# Side-chain swaps in a minibinder against AmmeMemoRadiSam system protein A

The target was bacterial AmmeMemoRadiSam system protein A, or possibly one domain of it. Its site spanned helices, strands and loops, mixing hydrophobic and charged side chains.

Target sequence: MLNSVVLRIAKSAILSELDNKYIFDEKSVLSKFPFLKKDAAAFVTLKYNNDLRGCIGSIVAHRTLYDDIVYNAISAGFSDPRFEHIHVDELSNISLEVSVLSEPTILEYKDFEDLCEKVKPKVDGLILKHRAYHGTFLPQVWEQLPTPKLFLEHLSMKAGATPYIYVDHPTIYRFSVDAIEANFDEILPL

Starting 65-residue minibinder: RELEIIASIRVRIGNEEYRFIFYYDEDGDLRLMRFNEDDEAGSFKIYRITEEQARELIEALRRLR

Predicted starting complex, target first:
């Protein structure tokens, strides 16, 4: 279960952008929650009345989980090119979600049939990489594409290829996602 | 039956690049998959469409290319 502190970090980062005088104590948080010091990739999602309002994240870990949440929260609120900046009067209608991705690992497989047997519906996120082709499906995509064959064929199309790419044995990475969501007003800031 | 792609069209709409993939699925149903190519982990939409709708959309999208 993902610790609710990740929501508290994201909320505090957004509040600090809305109010230059808002300050929160990184040192105390990292002392209490050492897992935040490890490199990890996270997405921060804002919804306004259940509609997407901002979503920025990392697919590859490149900084501590703490820093990734802080920067992606600020970006989701203030640097998502699809949306205007978050305004303070919106906050009572905002829900905040933090999703943490596990480290992607290479999924070894013999052929397409073997790959279909190895992927785990409703659990696996997958990354396809082959030459210039690349595409990513988060685990939630299984809701639309519930069988391994459907999921993998559409992943190849998302990557810019066709299902025949699997004859060329592309690299497949597997990862999982753990998430926690709450209404902005209900989250205790740092 | 194998999935058969009949058209894959990339179109700039505003400042965003979209891809429209028209295909028959393994049950023989005609589908359209649409997604924003600039949003790597973003969502996509899949629609069941008729052959008439596909012809009209393909024609319209090719004019925008």
């Amino acid at each position: 279960m993902l610790n609710s502190v990740v929501l508290r970090i994201a909320k505090s980062a957004i509040l600090s952008e809305l109010d230059n005088k808002y300050i929160f104590d990184e040192k105390s948080v990292l002392s209490k929650f050492p897992f935040l010091k490890k490199d990890a990739a996270a997405f921060v999602t804002l919804k306004y009345n259940n509609d997407l309002r901002g979503c920025i994240g990392s697919i590859v870990a490149h900084r501590t989980l703490y820093d990734d949440i802080v920067y992606n929260a600020i970006s989701a609120g203030f640097s998502d090119p699809r949306f205007e900046h978050i305004h303070v009067d919106e906050l009572s209608n905002i829900s905040l979600e933090v999703s943490v991705l596990s480290e992607p690992t290479i999924l070894e497989y013999k052929d397409f049939e073997d790959l279909c047997e190895k992927v785990k519906p409703k659990v696996d996120g997958l990354i396809l990489k082959h030459r210039a082709y690349h595409g990513t499906f988060l685990p939630q995509v299984w809701e639309q594409l519930p069988t391994p064959k459907l999921f993998l064929e559409h992943l190849s199309m998302k990557a810019g290829a066709t299902p025949y790419i699997y004859v060329d044995h592309p690299t497949i990475y597997r990862f999982s996602v753990d998430a926690i969501e709450a209404n902005f007003d209900e989250i205790l800031p740092l | 039956r194998e999935l058969e792609i009949i058209a894959s069209i990339r179109v700039r709409i505003g400042n965003e690049e979209y891809r429209f993939i028209f295909y028959y699925d393994e049950d023989g149903d005609l589908r359209l998959m649409r997604f924003n190519e600039d949003d790597e982990a973003g969502s996509f939409k899949i629609y069941r469409i008729t052959e008439e709708q596909a012809r009209e959309l393909i024609e319209a999208l090719r004019r925008l290319r």

All structures and binding effects described here were computed rather than measured. Each variant was built on and compared with the template, the best design up to that point. Residues belong to the binder unless marked as the target's.

## M33Q

M33Q ranked far worse than the starting design. M33, in strand 3, had rested against target K158, whereas the variant could not be placed reliably. A polar amide may have been a poor substitute for methionine's hydrophobic surface.

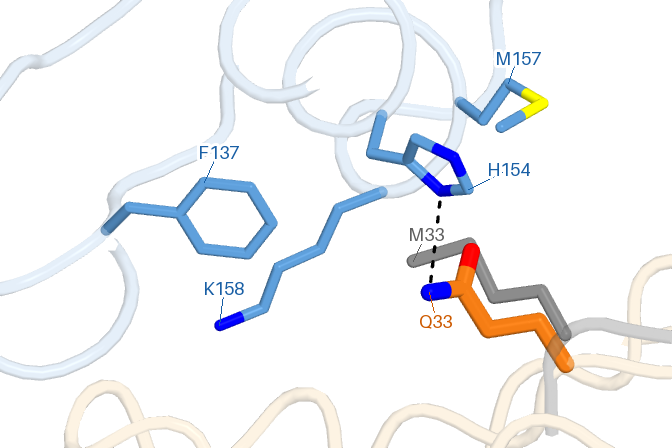
M33Q near target H154, M157 and K158, with the old side chain gray, the new one orange and target residues blue. Each close-up shows one of several predicted models, with close polar atoms joined by dashes; some don't hold up in repeat predictions, and the text doesn't count them.

## I21V and S43H

The pair I21V and S43H was predicted to bind better and became the template. In strand 2, the smaller V21 still met target M157. Loop residue S43 had lacked a stable partner, but histidine reached target L52 and C55 and hydrogen-bonded to target R82. That added reach plausibly helped, although neither swap was tested alone.

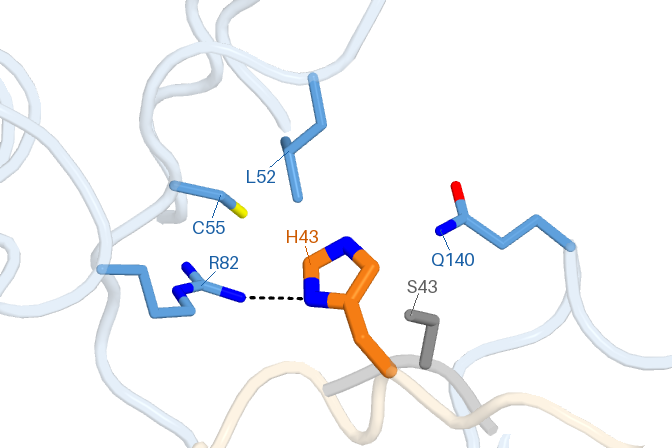
S43H with target L52, C55 and R82.

## G42Q and I46M

Together, G42Q and I46M scored far below the template. Both positions had only grazed the target. Loop residue Q42 now met target T136 and L138 and hydrogen-bonded to target K158, while M46 in strand 4 reached target L145. However, H43 lost its hydrogen bond and M33 left target M157, suggesting that the added bulk disturbed neighboring interactions.

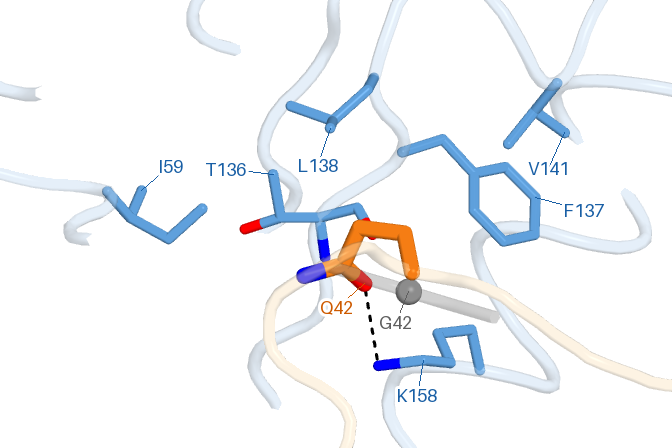
G42Q with target T136, L138 and K158.

## E16V, H43M, F44L and I46V

Combining E16V, H43M, F44L and I46V gave a variant that ranked far worse. M43 kept target L52 but lost target C55 and R82. Loop residue L44 gave up target V141 while gaining a backbone hydrogen bond to target Q144. V16 in strand 2 added target R82, and V46 remained marginal. Losing histidine may have mattered, but its effect was not isolated.

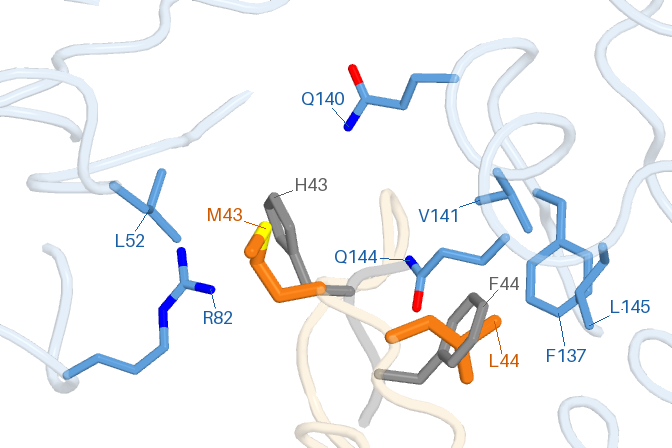
F44L and H43M with target L52, R82, F137 and Q144.

## R31Y

R31Y scored about level with the template and was not kept. Neither side chain at this strand 3 position engaged the target consistently.

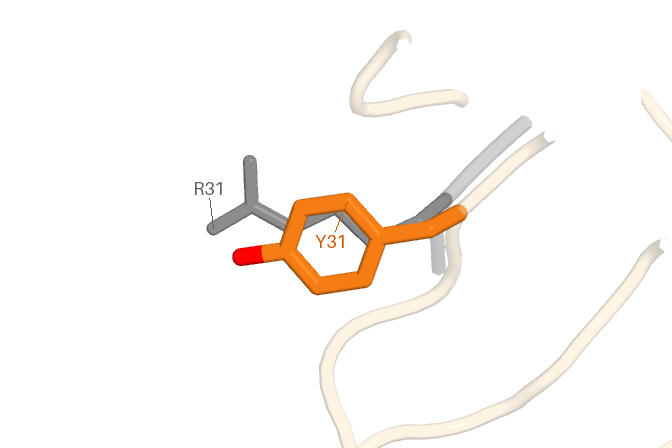
R31Y, with no target residue near enough to draw.

## I5V

With I5V alone, the design ranked better and became the template. Both residues, in strand 1, lay against target M157 and T162, so the contacts did not explain the gain. Valine keeps the branching that suits a strand and, being one carbon smaller, may have fitted more easily.

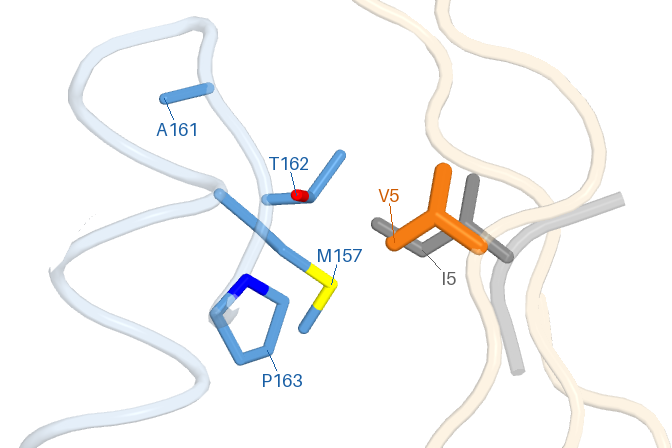
I5V with target M157 and T162.

## L3T and N36D

The variant carrying L3T and N36D was predicted to bind worse. Loop residue T3 hydrogen-bonded to target E153 but lost leucine's contact with target M157. D36 in strand 3 formed a new salt bridge with target R82. Elsewhere, M33 left target M157 and A41 left target F43, so lost packing may have outweighed the polar gains.

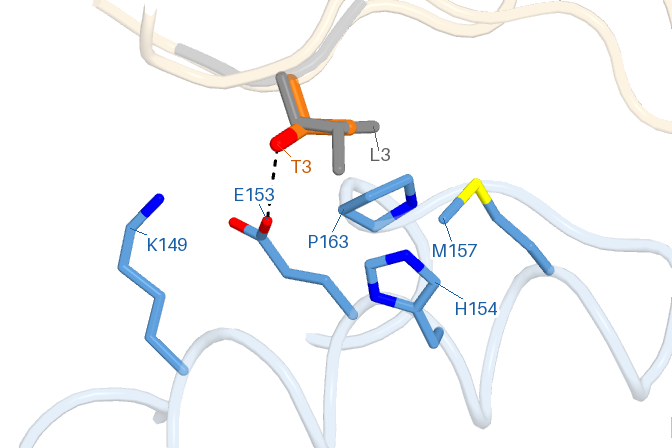
L3T with target E153, M157 and P163.

## L3R, V5L, E16W and R19S

L3R, V5L, E16W and R19S jointly scored below the template. R3 formed a salt bridge with target E153, but positions 3 and 5 both lost target M157. W16 met only target P81, as glutamate had, and the short S19 in strand 2 no longer reached target G160. The new charge pair apparently could not offset the thinner packing.

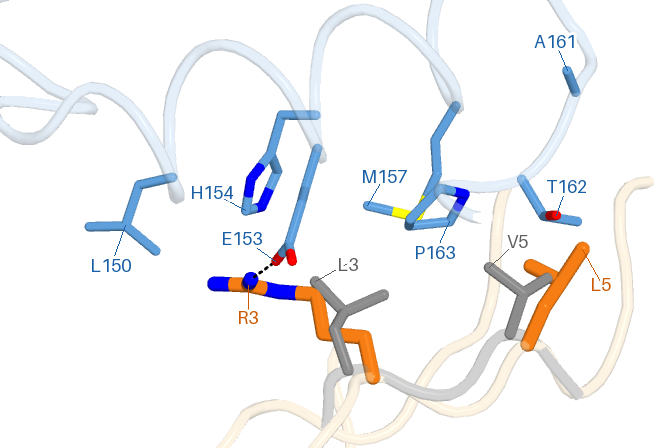
L3R and V5L with target E153, M157 and T162.

## E26Q, D39K, E40R and I46L

Predicted binding was far worse with E26Q, D39K, E40R and I46L. Two loop salt bridges disappeared, from E26 to target K149 and from D39 to target R82. Position 40 moved from target F43 and I59 to target I56, while L46 stayed peripheral. Removing acids and adding positive charge near basic target residues was the likely cost.

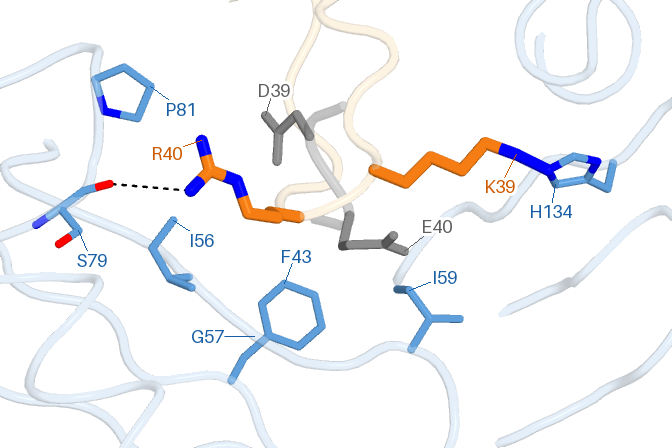
E40R and D39K with target F43, I56 and I59.

## E16Y, R19M, Y23L and F44Y

The set E16Y, R19M, Y23L and F44Y ranked far worse. No dependable binding arrangement emerged, leaving the new contacts unknown. Y23 in strand 2 had hydrogen-bonded to target H154 and leaned on target M157. Leucine's side chain cannot make that bond, though any of the swaps could have contributed.

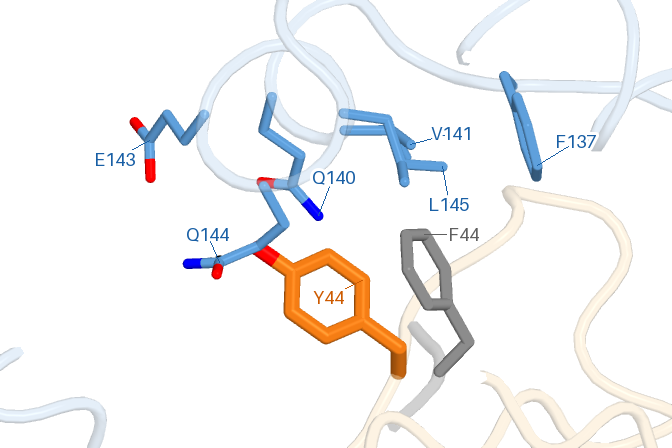
F44Y with target F137, V141, Q144 and L145.

## L3F, D39Q, E40L and F44T

With L3F, D39Q, E40L and F44T, the design scored far below the template. Its position on the target was too uncertain to interpret. Possible costs included neutralizing D39 and putting a small polar residue where F44 had covered target F137, V141 and L145.

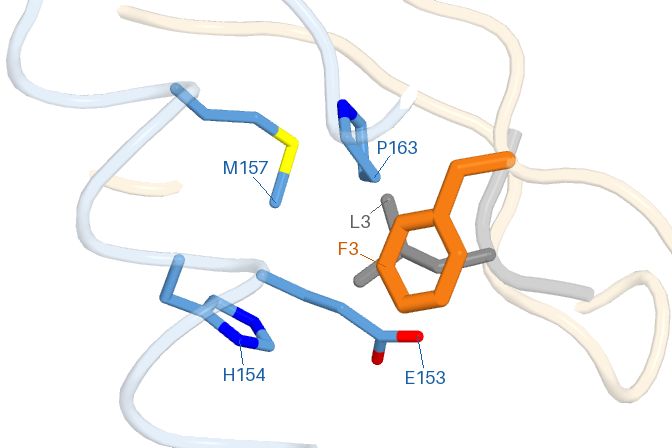
L3F with target E153, M157 and P163.

## L3T, E16I, N36D and F44L

The combination of L3T, E16I, N36D and F44L was predicted to bind better and became the template. T3 hydrogen-bonded to target E153, this time retaining target M157. I16 extended its position's packing from target P81 to target R82, which D36 only brushed. L44 covered less than phenylalanine but kept target F137 and made a backbone hydrogen bond to target Q144. Nearby, D39 and E40 gained hydrogen bonds to target K158 and T136, respectively.

L3T with N36D had ranked worse before, and F44L had appeared in a far worse variant, so their value probably depended on the accompanying swaps.

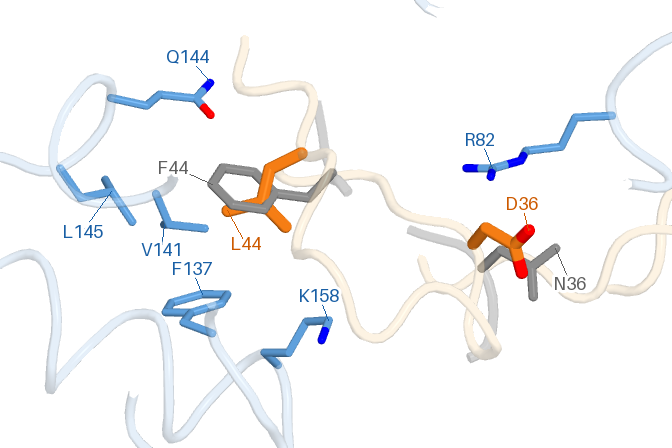
F44L and N36D with target R82, F137 and Q144.

## V5I and N15G

V5I with N15G ranked worse. I5 touched the same target residues as valine, loop position 15 lost a faint contact with target P81, and E40 lost its hydrogen bond. This agreed with the earlier preference for V5, although glycine's flexibility may also have contributed.

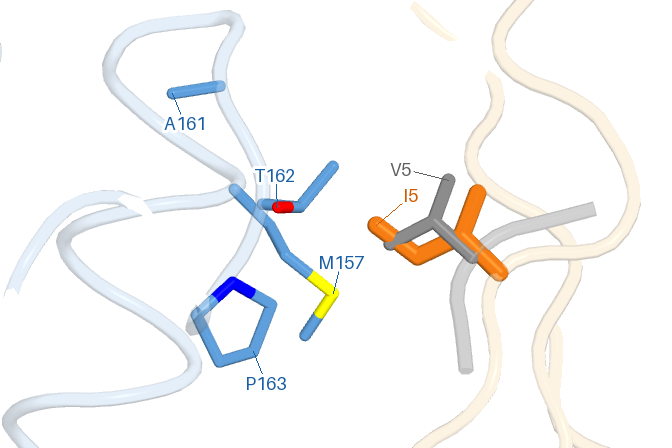
V5I with target M157 and T162.

## D39K, G42L, L44A and I46S

The swaps D39K, G42L, L44A and I46S scored far below the template. K39 lost both the salt bridge to target R82 and the backbone hydrogen bond to target K158. L42 reached target L138 and Q140, A44 still met target F137, and S46 had no steady partner. The binder shifted, and I16 lost its contacts. Charge reversal and bulk in place of glycine were both plausible causes.

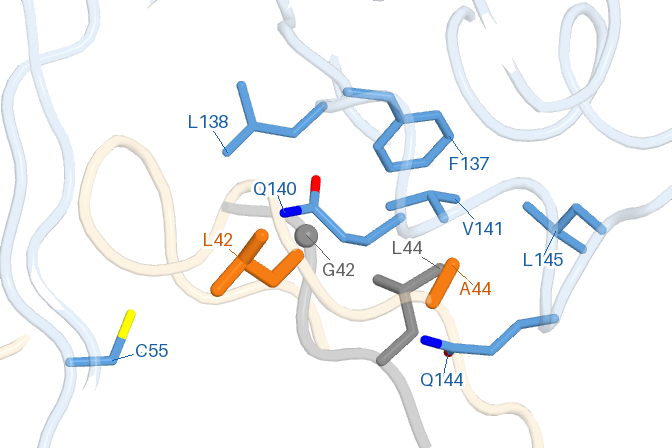
L44A and G42L with target F137, L138 and Q140.

## E40L

E40L ranked about the same, leaving the template unchanged. Leucine preserved the packing against target F43 and I59 without the hydrogen bond to target T136, suggesting that this bond was dispensable.

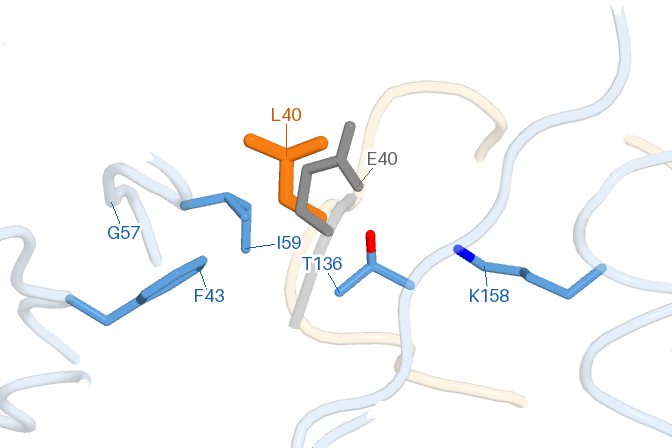
E40L with target F43, I59 and T136.

## T3P, E40V, H43Y and L44I

A variant with T3P, E40V, H43Y and L44I was predicted to bind far worse. P3 lost the hydrogen bond to target E153, and the short V40 exchanged its contacts for a backbone hydrogen bond with target G57. Y43 and I44 kept their partners and added target Q140 and K158, respectively. E26 also approached the like-charged target E153. Repulsion or altered loop packing could have been responsible.

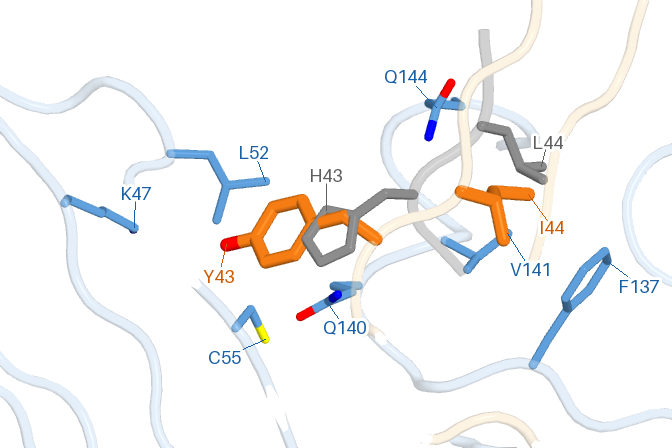
H43Y and L44I with target L52, C55, F137 and Q140.

## E59R

Predicted binding was essentially unchanged by E59R, which was not adopted. This helix position made no lasting target contact with either charge.

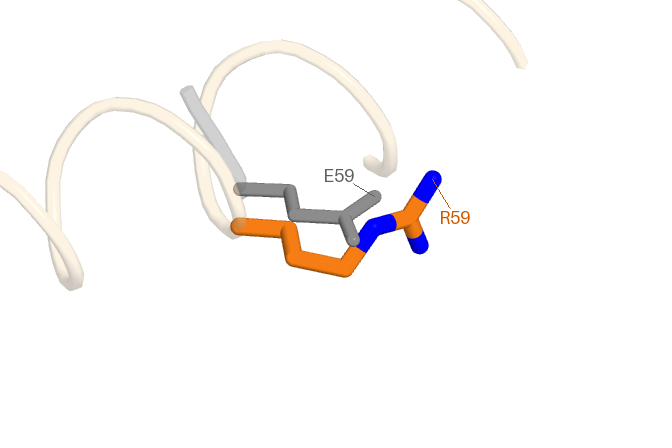
E59R, with no target residue within drawing range.

## The final design and what the target favors

The best design carried L3T, I5V, E16I, I21V, N36D, S43H and F44L. It ranked far better than the start, and its interface was predicted with confidence.

Final sequence: RETEVIASIRVRIGNIEYRFVFYYDEDGDLRLMRFDEDDEAGHLKIYRITEEQARELIEALRRLR

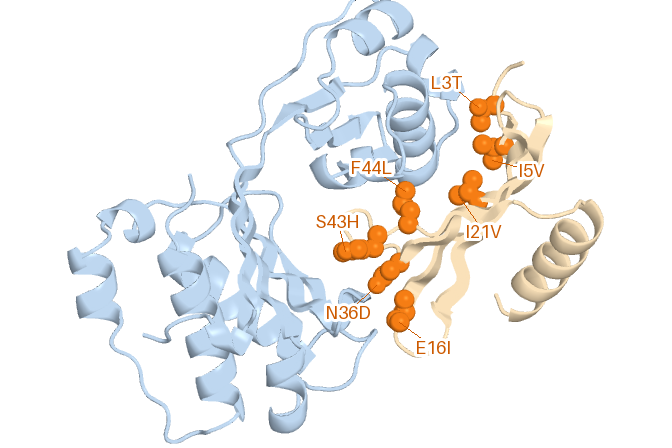
The final complex, with the target pale blue, the binder pale orange and changed side chains as orange spheres.

The predictions favored hydrophobic packing around target M157, supplied by V5, V21, Y23 and M33 together with T3. Valine was preferred to isoleucine at position 5, while T3 and Y23 added hydrogen bonds to target E153 and H154. The best designs kept acids at 26 and 39, opposite target K149 and R82, and I16 lay against target P81 and R82.

In the loop, the favored pattern was a side chain at 40 long enough to reach target F43 and I59, glycine at 42, histidine at 43 against target L52 and C55, and leucine or phenylalanine at 44 against target F137.

The predictions argued against glutamine at 33 and, less directly because the swaps came in groups, against lysine at 39, bulk at 42 and replacing Y23 or H43. New polar contacts that came at the expense of packing on target M157 were not rewarded.